A strand-borne tyrosine, flanked by a phenylalanine and a proline on the target's surface, marked this site on a putative gamma-glutamylcyclotransferase from leotiomyceta. The binder was a 66-residue miniprotein with two helices joined by a loop. All structures were computed, and each effect came from comparing predicted interfaces rather than from measurement.

Target sequence: MSDSPALGGSSPPTAPPLPPARPQSDISKDSGFILKVRSAPPDWFYQAPNPPPLIDHHAAPTGPYFFYGTLQDPCMLTEILGLDAKLNLRPGYITGYSAKLWGQYPALIDGPPGNIIEGMVFDVQTVEQGATLAEYETRAYGVKPCFIKYTDGKEPATAYGNVFMFVGDERELSEGEFDLKLWLQRMGRG

Starting binder: SIAEMLEAAISELEQKISSANEFIARIERKPEAADEDMRAAYEKLKKSVVTLKKALGKVQELLAAQ

Computed backbone of the complex, before any changes:
């Protein structure tokens, strides 16, 4: 898989809508959605606490996982999960996040609307696989839901999935970009 | 056992509800950042949470009857 992110990185902004310059009465369907969300009572709908539920801290769901760090490498992923077969990872992106550095590793946090993070997606098949990934990521990262857009032109074109977000002390983060190729070379994999 | 199967189902339902609510909350904090596909997922998940809560209640009733 090429590491050329030009297609994903140059996508036109799909969100966020800016506040309308005109009154709400001549607003498109986008503005209607915004008004609906903002006018709903905060406790109208059941909401889980943030962070995740206490009793299942280490349980990890199955389904699509978006990787933006070392797990983008199929060889790393195969070794960590103890698999013998070649893995099929799909390129994709998520929006609204920022990636900083926690030491030598990328750390995903909330970011500006529309900000693109490119990565690779793997469909986790078992709870045991999910638990193994969570142990690899350690307690500094937590599994959070995300919305994934694929860039390979195949179906499905989108997915509701999972991503490991940094949940440690953001003051420990530094600016910079994670370079997977360089990291793999440093670890003798490249 | 039947009780172990029901407890596993409860745990799975609770995880799905929690995950859906986290995604919903993320969209609600910045609704202007959601594009058309994300808005569709948001609406589907809001409906799904209602269905999941009903299923959870039924499984909990079955477990209590064990």
């Amino acid at each position: 898989m090429s590491d050329s992110p030009a297609l994903g990185g140059s996508s036109p902004p799909t969100a966020p809508p800016l506040p309308p310059a005109r009154p709400q009465s001549d607003i498109s369907k986008d503005s209607g959605f915004i008004l609906k969300v903002r006018s709903a009572p905060p406790d109208w709908f059941y909401q889980a606490p943030n962070p995740p539920p206490l009793i299942d801290h280490h349980a990890a769901p199955t389904g699509p996982y978006f990787f933006y760090g070392t797990l983008q490498d199929p060889c790393m992923l195969t070794e960590i999960l103890g698999l013998d077969a070649k893995l099929n990872l799909r390129p994709g992106y998520i929006t609204g996040y920022s990636a900083k550095l926690w030491g030598q590793y990328p750390a995903l946090i909330d970011g500006p609307p529309g900000n693109i993070i490119e990565g690779m997606v793997f469909d986790v098949q078992t709870v045991e696989q999910g638990a193994t990934l969570a142990e690899y990521e350690t307690r500094a990262y937590g599994v959070k839901p995300c919305f994934i857009k694929y860039t390979d032109g195949k179906e499905p074109a989108t997915a509701y999935g999972n991503v490991f977000m940094f949940v440690g002390d953001e003051r420990e983060l530094s600016e910079g970009e994670f370079d997977l190729k360089l990291w793999l070379q440093r670890m003798g994999r490249g | 056992s039947i009780a172990e199967m029901l407890e596993a189902a409860i745990s799975e339902l609770e995880q799905k509800i929690s995950s859906a609510n986290e995604f919903i909350a993320r969209i609600e904090r910045k609704p202007e950042a959601a594009d058309e596909d994300m808005r569709a997922a948001y609406e589907k998940l809001k409906k799904s949470v209602v269905t999941l809560k009903k299923a959870l209640g039924k499984v909990q009733e079955l477990l209590a009857a064990q």

In the starting model, that tyrosine, Tyr160, hydrogen-bonded to the binder's first helix and, with target Pro145 and Phe147, met binder Phe23. The binder's loop and second helix also reached target Phe33, Ile34 and Val37. Each candidate was compared with the baseline, the best design up to that point. All mutations were in the binder.

## Candidate 1

With Ser18 to Phe and Lys53 to Trp, predicted association deteriorated sharply. Neither original residue, one on each helix, had steadily touched the target, and the variant could not be placed reliably. The contacts did not explain the loss.

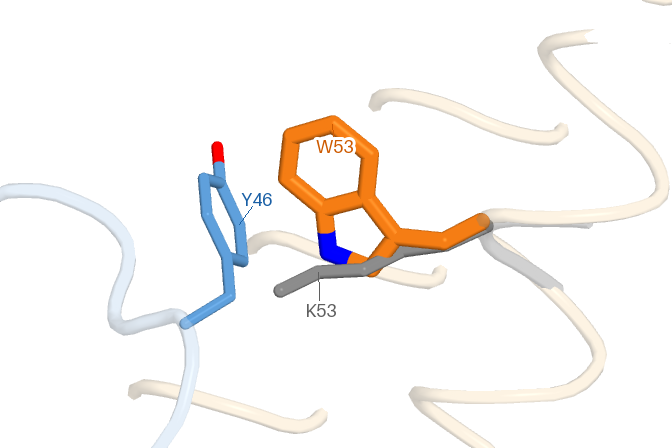
Lys53 to Trp, overlaid on the earlier pose near Tyr46, with the old side chain gray, the new one orange and target residues blue. Only one of the repeated predictions is pictured each time, with dashes for its possible hydrogen bonds; the text goes by what most predictions agree on, which may be fewer bonds.

## Candidate 2

According to the prediction, the Glu32 to Asp variant bound about as well as the baseline, which was retained. From the loop, Glu32 had rested on target Ile34 and paired with Arg38. The shorter Asp kept neither contact and the binder adopted a different pose, suggesting that these contacts were dispensable.

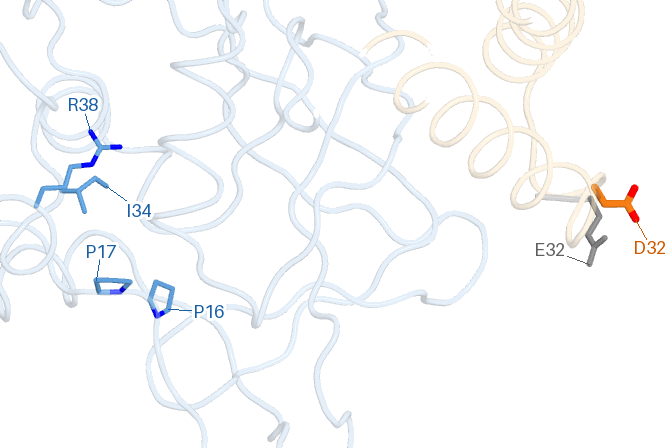
Glu32 to Asp, with target Ile34 and Arg38.

## Candidate 3

In silico, the affinity of the Tyr42 to Thr variant declined. The second-helix ring had lain against target Phe33 and Val37, whereas Thr made no lasting contact, probably for lack of reach. The pose shifted, and binder Arg26 lost its hydrogen bond to target Tyr97.

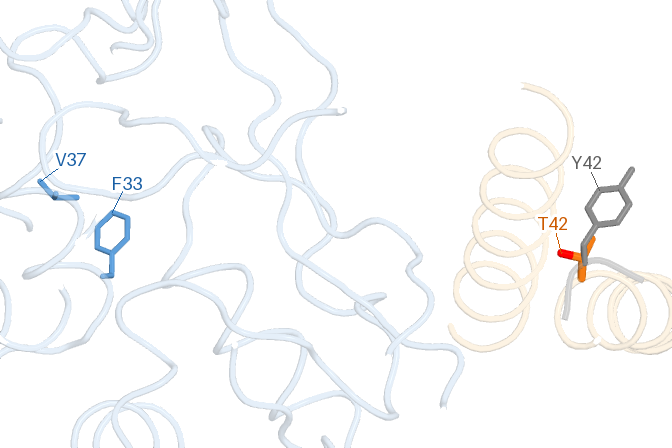
Tyr42 to Thr, with target Phe33 and Val37.

## Candidate 4

Against the target, the variant with Glu22 to Asp and Lys53 to Ser was predicted to perform far worse. On the first helix, Asp22 still met target Pro145 but lost the salt bridge to Lys144, while Ser53 grazed Phe45 and Ala48. As the binder moved, its Arg29 paired with target Asp110 and its Arg26 lost the bond to Tyr97. No single change could be blamed.

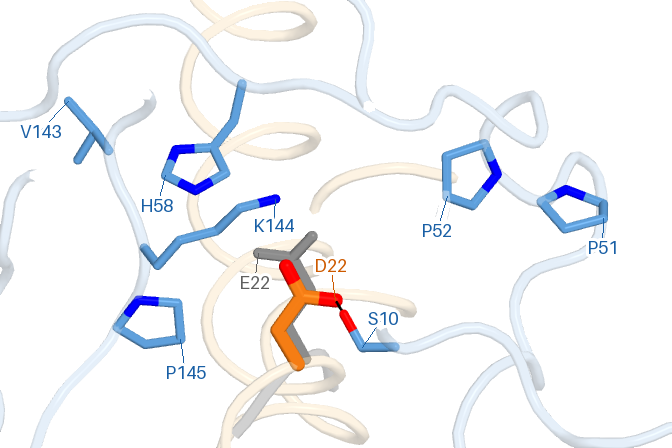
Glu22 to Asp, with target Lys144 and Pro145.

## Candidate 5

When Glu22 to Asp and Glu28 to Gln were introduced, the computed verdict was severe impairment. Glu22 had engaged target Lys144 and Pro145, and Glu28 had touched Val37, but the variant had no dependable pose. The repeated decline cast suspicion on Asp22, although it was not tested alone.

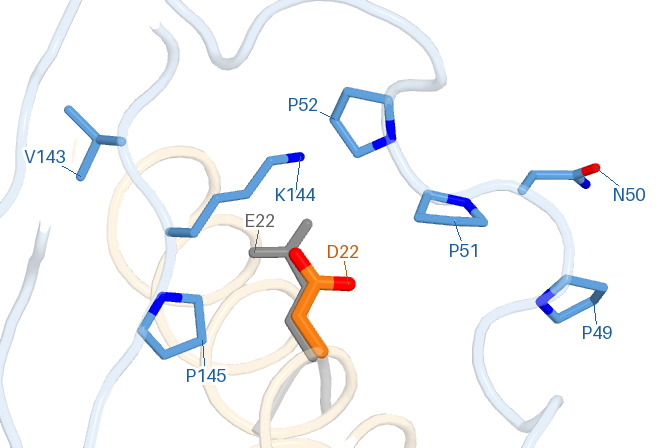
Glu22 to Asp, with target Val143, Lys144 and Pro145.

## Candidate 6

With Met38 to Gln and Glu43 to Ser, both on the second helix, modelled association weakened greatly. Gln38 preserved the contact with target Phe147, but the short, neutral Ser43 could not replace the salt bridge to Lys36. That loss may have contributed, alongside a shifted pose that again broke the bond from binder Arg26 to target Tyr97.

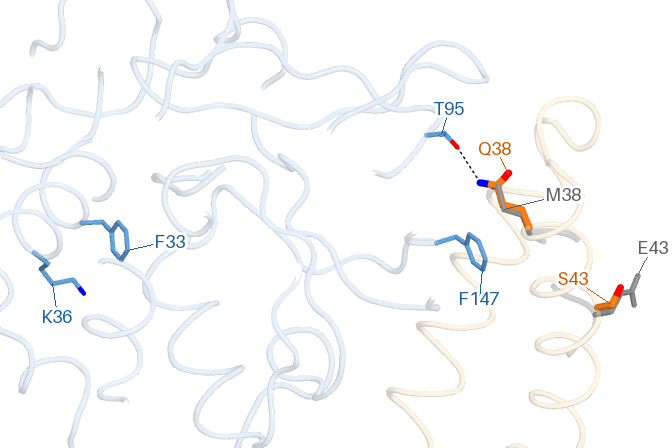
Met38 to Gln and Glu43 to Ser, with target Lys36 and Phe147.

## Candidate 7

According to the prediction, the variant with Pro31 to Gly and Val49 to Pro bound far worse. Pro31 had sat against target Ile34 and Val37, and Val49 had brushed Phe45. No reliable pose emerged, perhaps because glycine loosened the loop or proline disrupted the second helix.

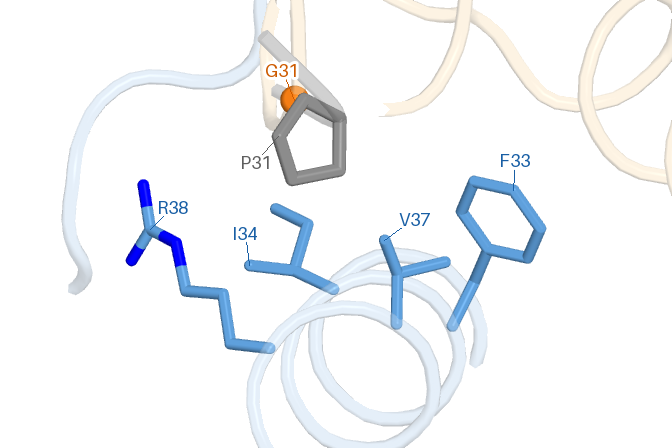
Pro31 to Gly, overlaid on the earlier pose near target Ile34 and Val37.

## Candidate 8

In silico, Phe23 to Leu with Arg39 to Tyr lowered affinity steeply. Phe23 had spanned target Pro145, Cys146, Phe147 and Tyr160, while Arg39 had paired with Asp30 and leaned on Phe33. The variant's placement was uncertain; removing either the broad ring or the positive charge could have been responsible.

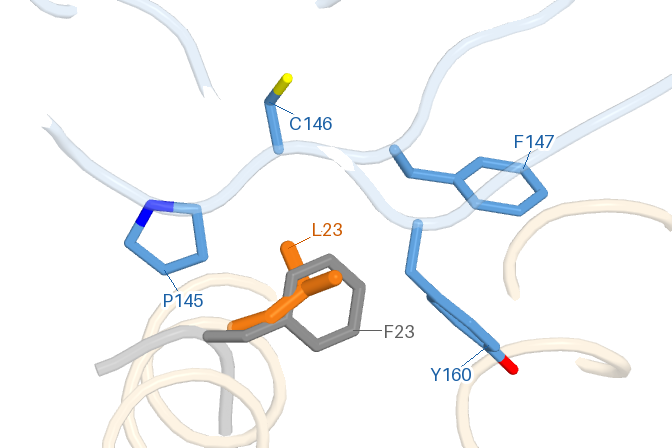
Phe23 to Leu, with target Pro145, Cys146, Phe147 and Tyr160.

## Candidate 9

Against the target, the variant with Lys30 to His and Lys54 to Ala was predicted to perform better, and it became the baseline. In the loop, Lys30 had only skimmed target Gly111 and Pro113, whereas His30 settled against Pro113. Position 54 made no steady contact in either form. Ring-to-ring packing plausibly helped, though the mutations were not separated. The shifted pose cost binder Ala33 its contact with Pro113 and Arg26 its bond to Tyr97, so that bond was apparently not essential.

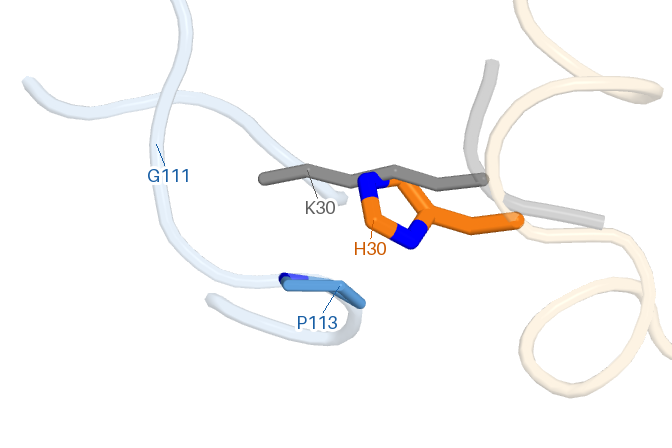
Lys30 to His, with target Gly111 and Pro113.

## Candidate 10

When Gln15 to Ser and Phe23 to Trp were introduced, predicted binding was heavily impaired. Ser15 lost the first helix's contacts with target Ala59 and Pro61. Trp23 touched the same residues as Phe had, but the pose shifted. Either lost reach at position 15 or excess bulk at 23 may have mattered.

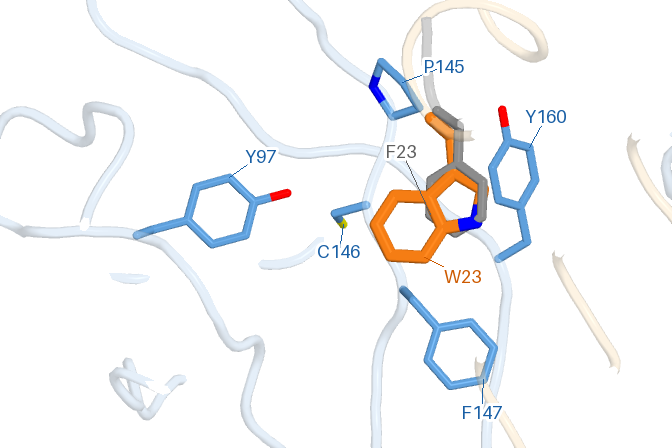
Phe23 to Trp near target Pro145, Phe147 and Tyr160, with the old binder overlaid on the new pose.

## Candidate 11

With Gln15 to His and Arg26 to Ser, computed association deteriorated drastically, leaving no trustworthy pose. Gln15 had rested on target Ala59 and Pro61. Arg26 had hydrogen-bonded to the Gly96 backbone, lain against Tyr97 and paired with Asp110. Serine lacked the length and charge for that role, a likely but unisolated cause.

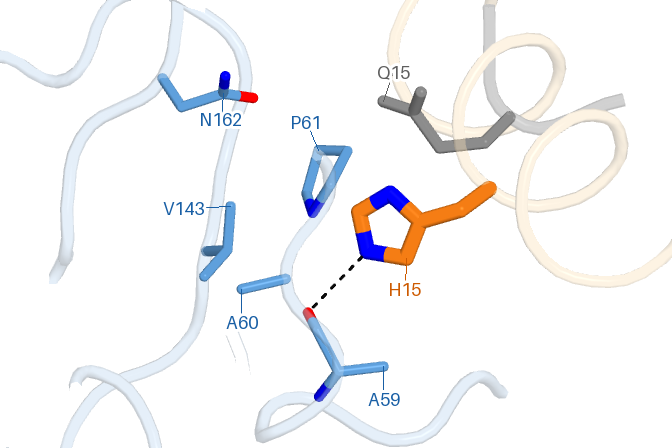
Gln15 to His, with target Ala59 and Pro61.

## Candidate 12

According to the prediction, the Glu12 to Arg variant bound better, and it was carried forward. Glu12, on the first helix, had made no steady contact, and Arg only grazed target His58, Ala59 and Val127. Such light contacts did not fully explain the gain, though the charge reversal may have suited nearby target Asp56.

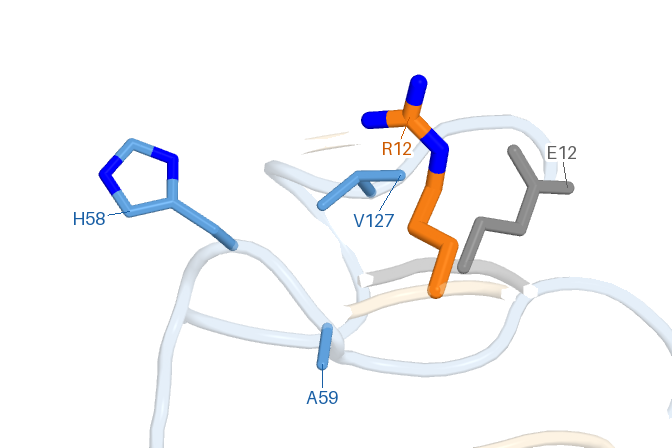
Glu12 to Arg, with target His58, Ala59 and Val127.

## Candidate 13

In silico, affinity fell steeply with Ala20 to Leu and Arg26 to Tyr, and the binder could not be positioned with confidence. The Ala20 backbone had hydrogen-bonded to target Tyr160, an approach that Leu might have crowded. Tyrosine could not supply the positive charge with which Arg26 had met target Asp110.

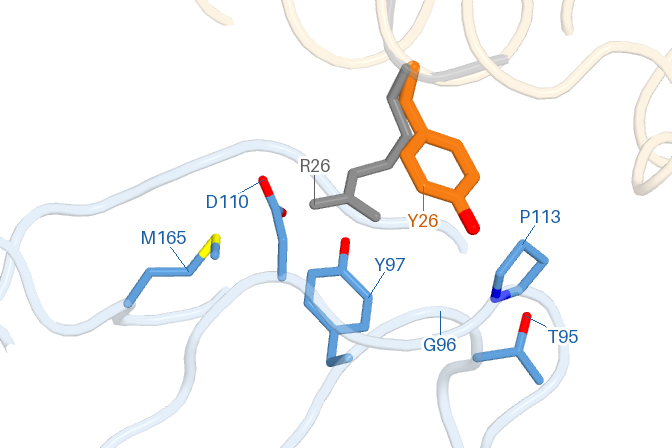
Arg26 to Tyr, overlaid on the earlier pose near target Gly96, Tyr97 and Asp110.

## Candidate 14

Against the target, the variant with Met38 to Glu and Ala41 to Met was predicted to perform better, and it replaced the baseline. Both second-helix positions stayed against target Phe147, and Met41 also reached Tyr160, while binder Phe23 lost touch with Cys146. The flexible, nonpolar methionine probably covered the aromatic patch more fully, although Glu38 may have shared the credit.

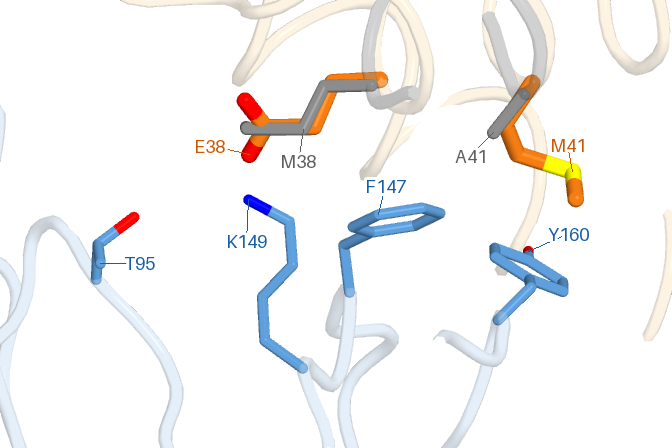
Met38 to Glu and Ala41 to Met, with target Phe147, Lys149 and Tyr160.

## Candidate 15

When Arg12 to His and Ser19 to Asp were introduced, the predicted verdict was a large impairment. His12 lost the faint contacts with target His58 and Ala59. Ser19 had hydrogen-bonded to Tyr160 through both backbone and side chain, whereas Asp merely touched Pro145; binder Gln15 also left target Pro61. A carboxylate seemed a poor substitute for the small hydroxyl, though undoing Arg12 may also have hurt.

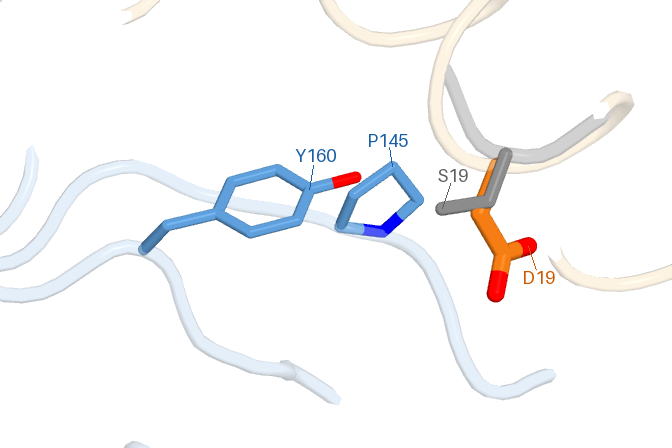
Ser19 to Asp near target Pro145 and Tyr160, with the old binder overlaid on the new pose.

## Candidate 16

With Ser11 to Ala and Glu22 to Gln, predicted association held, and the baseline stood. Position 11 stopped brushing target Asp56 but still grazed Ala59. Gln22 gave up the Lys144 salt bridge while staying on Pro145. Given the earlier Asp variants, length may have mattered more than charge here.

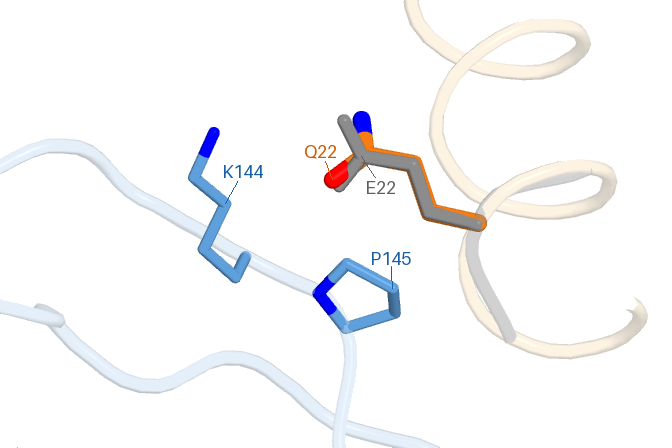
Glu22 to Gln, with target Lys144 and Pro145.

## Candidate 17

According to the prediction, the variant with Ala8 to Ser and Arg29 to Gln bound much like the baseline, and it was not adopted. Both residues at position 8 skimmed target His58. Gln29 lost the salt bridge to Asp110, perhaps tolerably because binder Arg26 also paired with that acid.

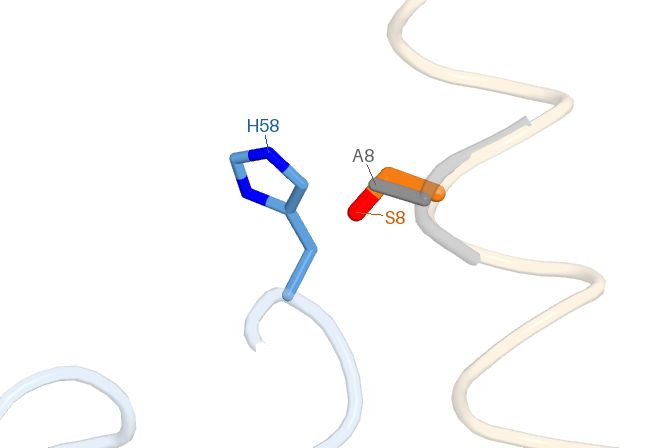
Ala8 to Ser, with target His58.

## Candidate 18

In silico, Phe23 to Leu with Arg26 to Asp reduced affinity drastically, and no credible pose remained. Phe23 had covered target Pro145, Phe147 and Tyr160, while Arg26 had engaged Gly96, Tyr97 and Asp110. The pair removed the aromatic ring and put an acid where Asp110 would probably repel it.

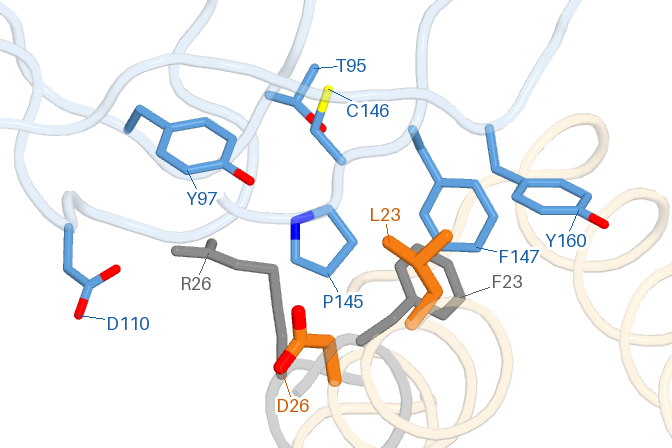
Phe23 to Leu and Arg26 to Asp, with target Tyr97, Asp110, Phe147 and Tyr160.

## The final design and the site's preferences

Candidate 14 was the best overall, carrying Glu12 to Arg, Lys30 to His, Met38 to Glu, Ala41 to Met and Lys54 to Ala. Its interface was modelled with confidence, and its predicted binding far exceeded that of the start.

Final binder: SIAEMLEAAISRLEQKISSANEFIARIERHPEAADEDERAMYEKLKKSVVTLKAALGKVQELLAAQ

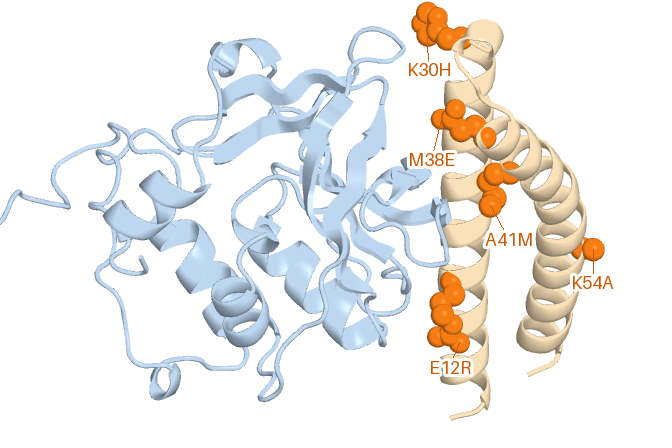
The final complex, with the target pale blue, the binder pale orange and side chains that differ from the start as orange spheres.

The predictions favored covering target Pro145, Phe147 and Tyr160 with binder Phe23 and the nonpolar Met41 and Leu45, while the small Ser19 and Ala20 hydrogen-bonded to Tyr160. They also favored a long, positive Arg26 facing target Gly96, Tyr97 and Asp110. At the edges, the preferred binder residues were Arg12, Gln15 against target Pro61, His30 against Pro113, and Glu or Gln at position 22. The salt bridges from positions 22 and 29 appeared optional.

The predictions disfavored replacing Phe23 or Arg26, shortening Gln15, placing Asp at 19 or 22, adding bulk at 20 and putting proline within the second helix, although all of these were tested in pairs. Only the cost of trimming Tyr42 to Thr was isolated, and that was in the starting design.